Designing a minibinder against a macro domain

The target was Macro domain-containing protein.

Target sequence: MTEKTDIFVFGSNLAGRHGAGAALYALQKHGAVLFQGEGLQGRSYGIPTKDHQIRTLHLDNIRKHVEEFKEFARLHDDLTFYVTPIGCGLAGYKREQIRPMFEDMPCNCRFAETWDDADG

Starting binder: SKEKKRRIRKFRREMRADFRAFVKILLVFIKSGSSPEELLKLLKQFIKSRIRKVKDFIKELAKN

Predicted starting complex, target first:
């Protein structure tokens, strides 16, 4: 008998100010922690896509945070992660720039339904 | 020292930005009909986290 907790994966800023979009939703609904910029928080996980001043990180920096997420997920196979299109809102990246970072994600990770909106 | 003064000014700017963000989030929770219990939980989270940030900052200043 296996019991898994669902984890909402959202794009964050490094200051953890969770003021809009998926981060605000995570704060309201999934136990995200105000002022925690990255990592597991309640039933959510923050992947930084913006810096402490809410400026968009370069893709190389986002990729490093995504790699940290994937390693975390490999070590926590008792959790199921639902990954949203981080960095594709006000941060301004296209889904085609972000999605490839996740194509090799561990088997306990899923793409959230929000990837299907607008461009599939 | 100059370096300590610069670090204190940066810290103060960050704390003000954190407070502004908190006020905006609190207003969103109120407008969305959050219960008094939810609002109090958010306030407690803000206070606890900001006290920790001050304590951590003081520790960092004391290392030098």
């Amino acid at each position: 008998m296996t019991e898994k907790t669902d984890i909402f994966v959202f794009g964050s800023n490094l200051a953890g100010r969770h003021g809009a979009g998926a981060a605000l939703y995570a704060l309201q609904k999934h136990g995200a922690v105000l002022f925690q910029g990255e990592g597991l928080q309640g039933r959510s996980y923050g992947i930084p896509t913006k810096d402490h001043q809410i400026r968009t990180l370069h893709l190389d920096n986002i990729r490093k945070h995504v790699e940290e997420f994937k390693e975390f997920a490999r070590l926590h196979d008792d959790l199921t992660f639902y990954v949203t299109p981080i960095g594709c809102g006000l941060a301004g990246y296209k889904r085609e720039q972000i999605r490839p970072m996740f194509e090799d994600m561990p088997c306990n990770c899923r793409f959230a339904e929000t990837w299907d909106d607008a461009d599939g | 020292s100059k370096e300590k003064k610069r670090r204190i000014r940066k810290f103060r700017r960050e704390m003000r930005a954190d407070f502004r963000a908190f006020v905006k989030i609190l207003l969103v929770f109120i407008k969305s009909g959050s219960s008094p219990e939810e609002l109090l939980k958010l306030l407690k989270q803000f206070i606890k986290s900001r006290i920790r940030k001050v304590k951590d900052f003081i520790k960092e200043l004391a290392k030098n």

All structures and effects on binding were computed, not measured.

Design 1 changed the binder from A to H at position 21 and K to R at position 24, both in helix 1. Only A21 had contacted the target, at R17. The predicted interaction benefited, making this the running best. H21 hydrogen-bonded to the backbone and side chain of target R17, and binder L42 met target L34. R24 made no lasting contact, so histidine seemed the likelier contributor.

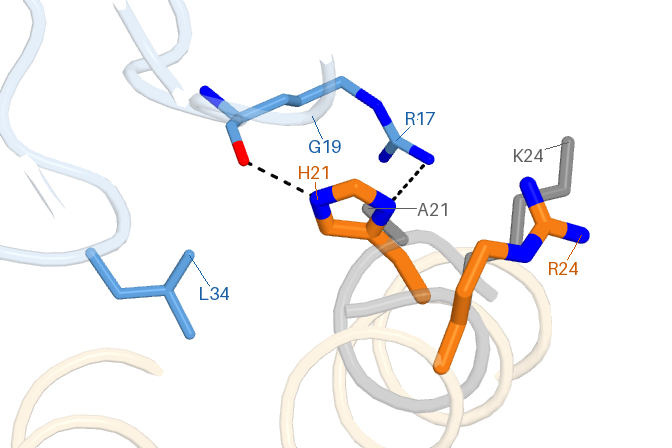
A to H at position 21 and K to R at position 24, old side chains gray and new orange, with target R17, G19 and L34 blue. In every panel, a dashed line is a polar contact in that particular model; only those that persist from model to model count as bonds in the text.

Design 2 tried D to A at position 18, F to R at 22, I to V at 25 and V to R at 28. D18 had formed a salt bridge with target R17 and touched F35, while I25 lay against target L27. Predicted association deteriorated sharply. No reliable pose emerged, perhaps because both charge pairing and hydrophobic bulk were removed.

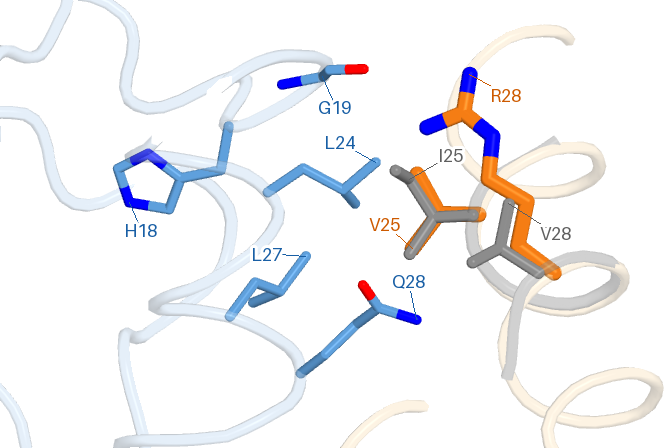
I to V at position 25 and V to R at 28, overlaid on the earlier pose near target L24, L27 and Q28.

Design 3 introduced A to I at position 17 and F to P at 22, where the old residues had grazed target R17 and L34, respectively. It was predicted to bind far worse than the running best and could not be placed confidently. Proline may have disrupted helix 1.

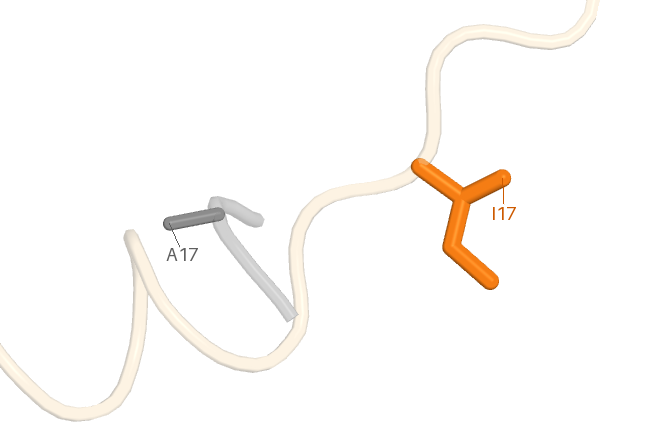
A to I at position 17, overlaid on the earlier pose.

Design 4 paired D to I at position 18, the salt bridge site, with F to E at 22, beside target L34. The computed call was a large loss. The pose was uncertain; losing the bridge or putting a charge near leucine could have been responsible.

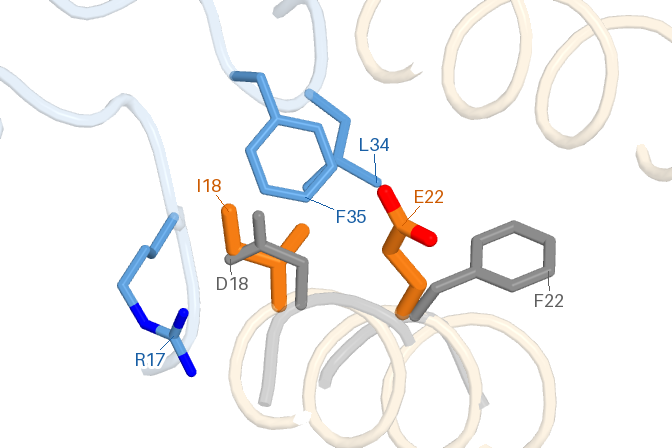
D to I at position 18 and F to E at 22, overlaid on the earlier pose near target R17, L34 and F35.

Design 5 combined H to D at position 21, L to F at 26, V to L at 28 and S to K at 32. H21 had held target R17, while V28 and S32 skimmed target Q28. Against the running best, it likely lost heavily on binding. D21 formed a salt bridge with target R17, and L28 and K32 met target L24 and Q28, apparently too little to offset histidine's lost hydrogen bonds and packing.

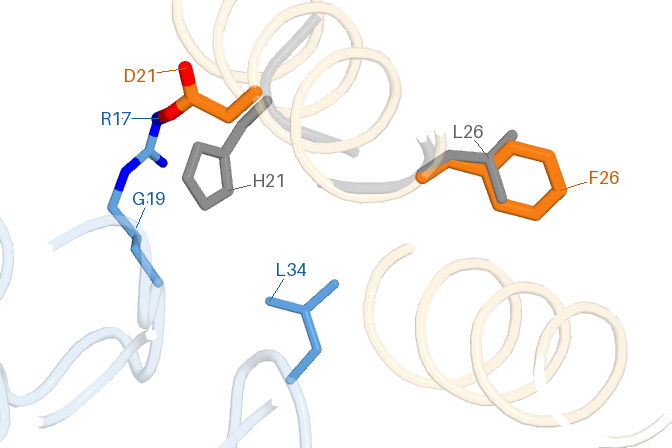
H to D at position 21 and L to F at 26, with target R17, G19 and L34.

Design 6 carried M to Q at position 15, H to E at 21, V to L at 28 and R to V at 50. H21 had engaged target R17, and R50, in helix 2, target F35. The modelled interaction suffered. V50 made no stable contact, and E21 touched target R17 without histidine's hydrogen bonds, a plausible cost.

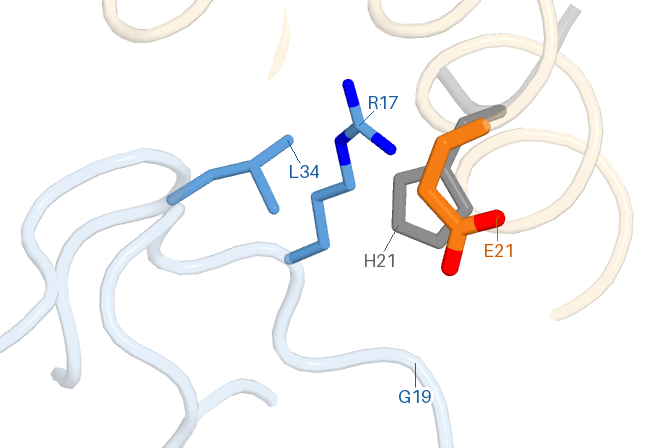
H to E at position 21, with target R17, G19 and L34.

Design 7 tried I to W at position 25 and Q to L at 45. I25 had rested on target L27; Q45 had touched target V33 and hydrogen-bonded to the L34 backbone. Predicted association deteriorated greatly, leaving no trustworthy pose. Tryptophan may have been too bulky, and leucine's side chain could not supply the hydrogen bond.

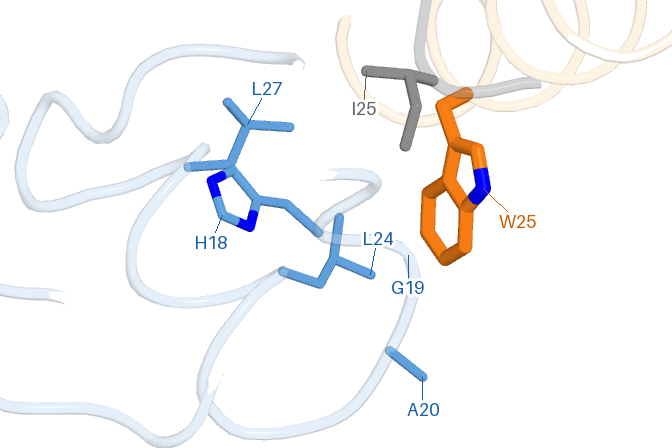
I to W at position 25, overlaid on the earlier pose near target G19, L24 and L27.

Design 8 introduced R to K at position 7, V to K at 28, E to K at 37 and R to Q at 50. Only V28 and R50 had reached the target, at Q28 and F35. It was expected to bind worse than the running best. K28 touched target L24 and hydrogen-bonded to the G19 backbone, but Q50 merely brushed target F35, and binder R24 approached target R17, possibly repelling it.

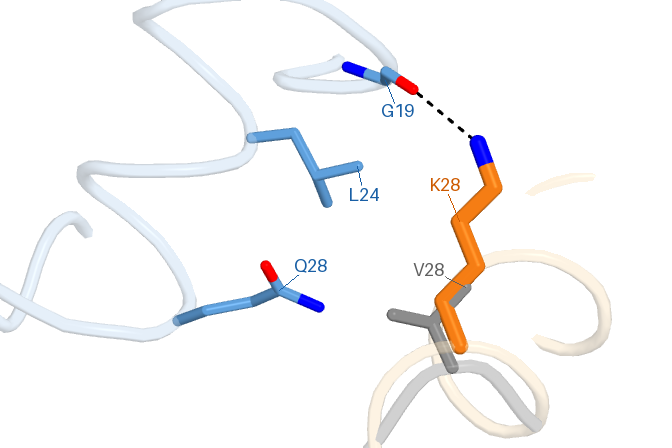
V to K at position 28, with target G19, L24 and Q28.

Design 9 paired H to M at position 21 with Q to R at 45, replacing the hydrogen-bond partners of target R17 and L34. The computed call was a loss. M21 spread across target R17, L34 and F35, while R45 only grazed target V33. Extra packing apparently did not make up for the missing bonds.

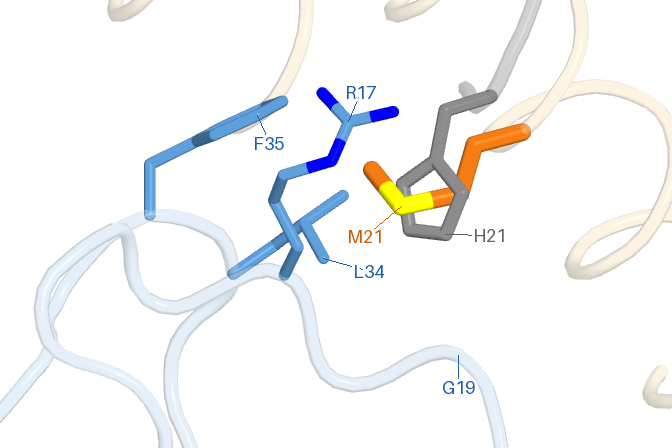
H to M at position 21, with target R17, L34 and F35.

Design 10 combined F to M at position 29, L to F at 42, F to W at 46 and R to E at 50. F29 had covered target L27 and Q28, and the others target L34 or F35. It likely lost badly on binding. With no dependable pose, contacts could not explain why.

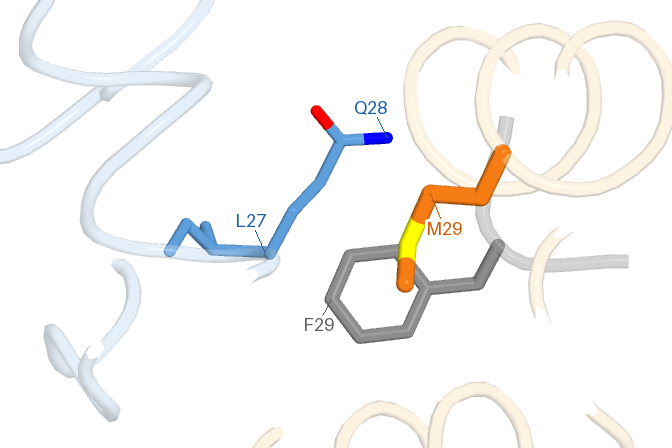
F to M at position 29, with target L27 and Q28.

Design 11 carried A to D at position 17, D to E at 18, H to F at 21 and Q to Y at 45. The first three had faced target R17, and Q45 target V33 and L34. The predicted interaction suffered. Y45 kept the backbone hydrogen bond and F21 packed broadly, but the salt bridge and hydrogen bonds to target R17 vanished, probably outweighing that packing.

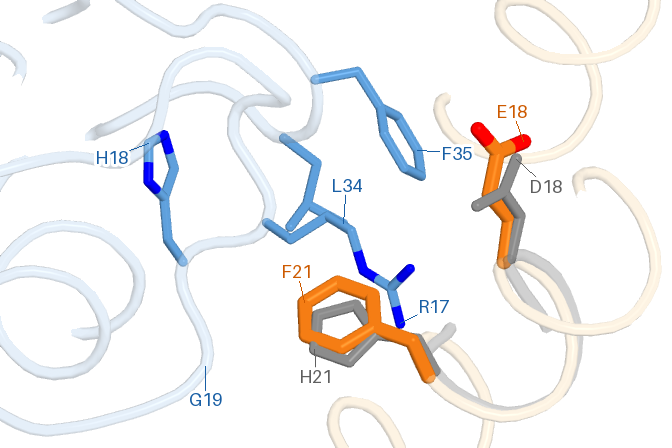
H to F at position 21 and D to E at 18, with target R17, L34 and F35.

Design 12 tried A to R at position 17, H to N at 21, F to L at 29 and R to A at 50. The old residues had touched target R17, L27, Q28 and F35. Modelled association deteriorated severely, and the binder's placement was unresolved. Reduced packing and a positive charge near target R17 were possible causes.

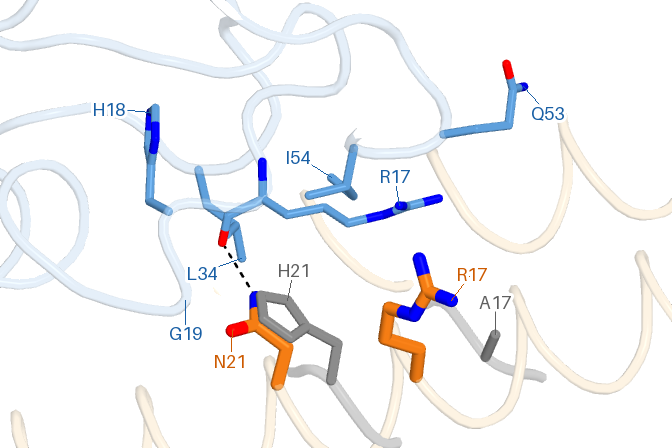
H to N at position 21 and A to R at 17, with target R17, H18 and L34.

Design 13 introduced H to E at position 21, F to V at 22, V to T at 28 and F to I at 46. H21 had held target R17, and F46 target F35. It was predicted to bind far worse than the running best. E21 scarcely reached target R17, V22 met target F35, and I46 shifted to target L34, suggesting a loosened, rearranged interface.

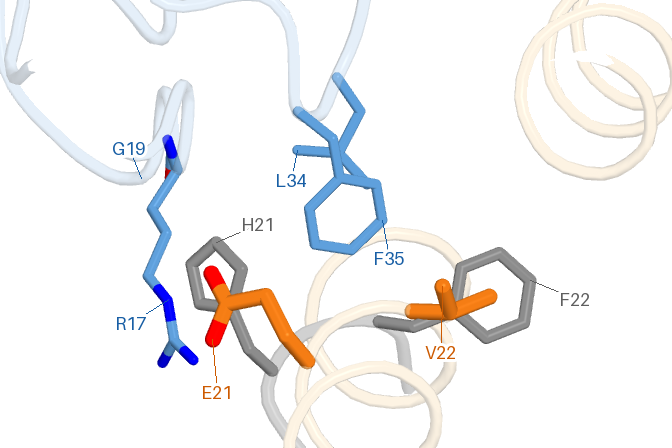
H to E at position 21 and F to V at 22, with target R17, L34 and F35.

Design 14 combined A to D at position 17, H to Q at 21, I to M at 25 and R to L at 50, at sites facing target R17, L27 and F35. The computed call was essentially no change, and the running best stayed. Q21 kept a hydrogen bond to the target R17 backbone, D17 added one through its own backbone, and M25 spanned target G19, L27 and L34. These perhaps balanced the contacts given up.

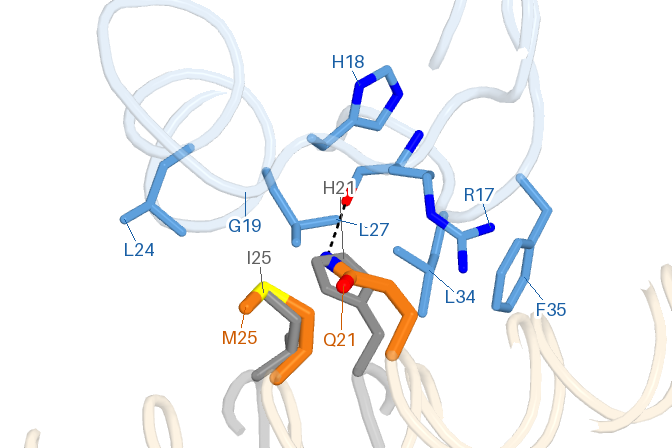
I to M at position 25 and H to Q at 21, with target R17, L27 and L34.

Design 15 carried R to K at position 20, S to Q at 32, F to Y at 46 and S to A at 49. S32 had skimmed target Q28, while F46 and S49 lay against target F35. It likely won on binding and became the running best. Y46 and A49 preserved that packing, and the longer Q32 hydrogen-bonded to target Q28, a plausible but unisolated source of the gain.

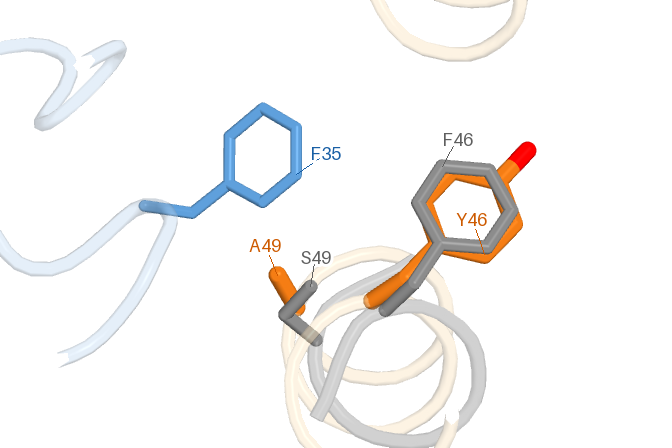
S to A at position 49 and F to Y at 46, with target F35.

Design 16 tried D to F at position 18, H to E at 21, Y to F at 46 and R to Y at 50, all previously touching target R17 or F35. The predicted interaction suffered greatly. No credible pose remained, possibly because both main partners of target R17 were replaced.

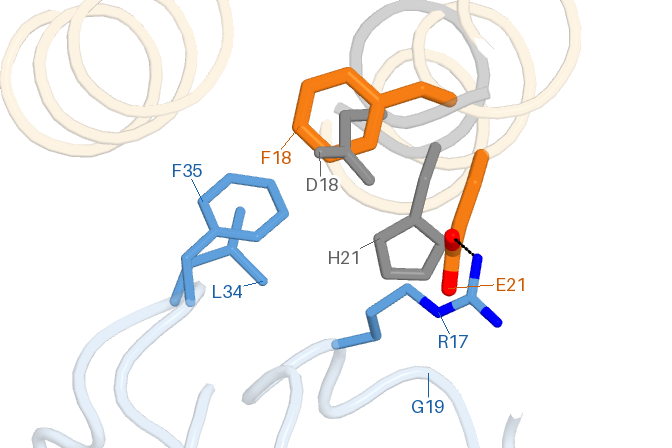
H to E at position 21 and D to F at 18, with target R17 and F35.

Design 17 introduced A to E at position 17, D to T at 18, H to Q at 21 and R to I at 50, again at sites contacting target R17 or F35. Modelled association deteriorated sharply. Q21 retained the backbone hydrogen bond and T18 still touched target F35, leaving the lost salt bridge as the likeliest cause.

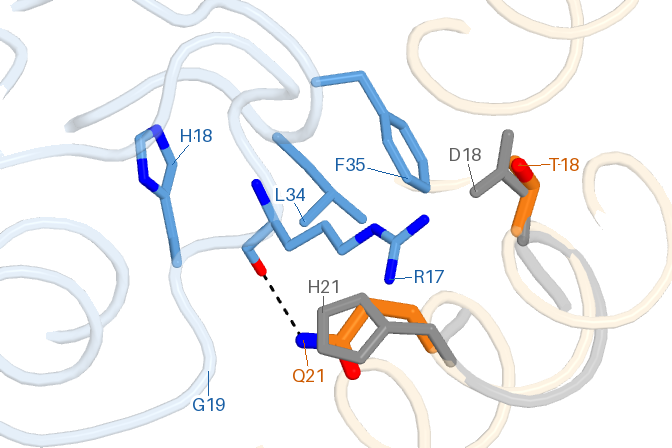
H to Q at position 21 and D to T at 18, with target R17 and F35.

Design 18 combined E to S at position 14, V to L at 28, A to N at 49 and R to V at 50. Only A49 had made firm contact, with target F35. It was predicted to bind better than the running best and was kept. The S14 backbone hydrogen-bonded to target R17, N49 and F22 lay against target F35, and H21 switched its backbone partner to target H18. These contacts may have outweighed binder K53 nearing the like-charged target R17.

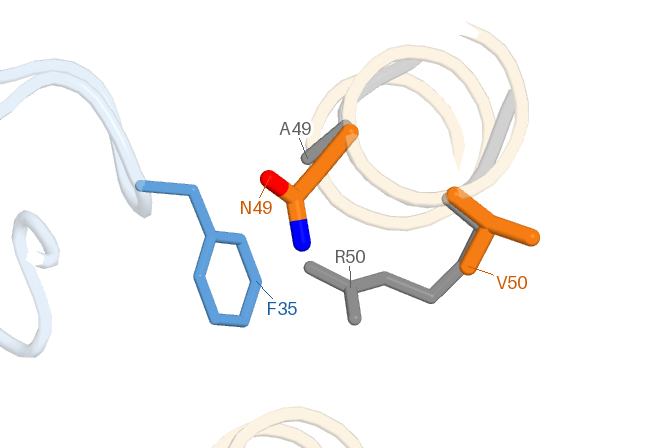
A to N at position 49 and R to V at 50, with target F35.

The overall best, predicted to bind far better than the start, accumulated the replacements of designs 1, 15 and 18: SKEKKRRIRKFRRSMRADFKHFVRILLLFIKQGSSPEELLKLLKQYIKNVIRKVKDFIKELAKN

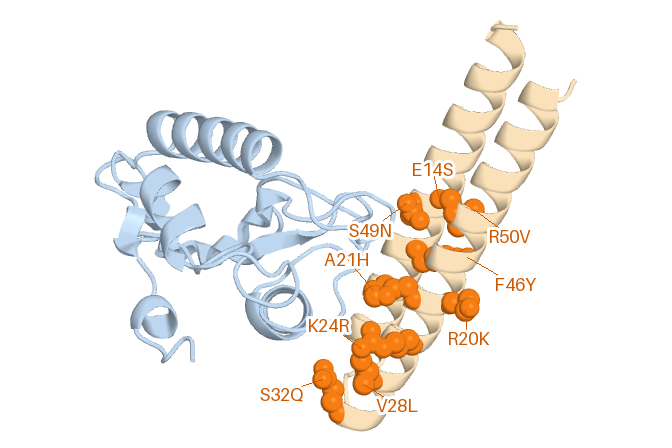
The final complex, target pale blue and binder pale orange, with side chains differing from the start as orange spheres.

The predictions favored meeting target R17 with aspartate at binder position 18 and a hydrogen-bonding residue, preferably histidine, at 21. They also favored hydrophobic or aromatic cover for target L27, L34 and F35, supplied by binder F22, I25, F29, L42 and Y46. In the best model, binder Q32 hydrogen-bonded to target Q28, and binder R24 and Q45 to the backbones of target G19 and L34. Binder R50 appeared dispensable. The predictions disfavored replacing binder D18, F22, F29 or Q45, and putting an acidic or purely hydrophobic residue at 21, although grouped replacements left each individual preference an inference.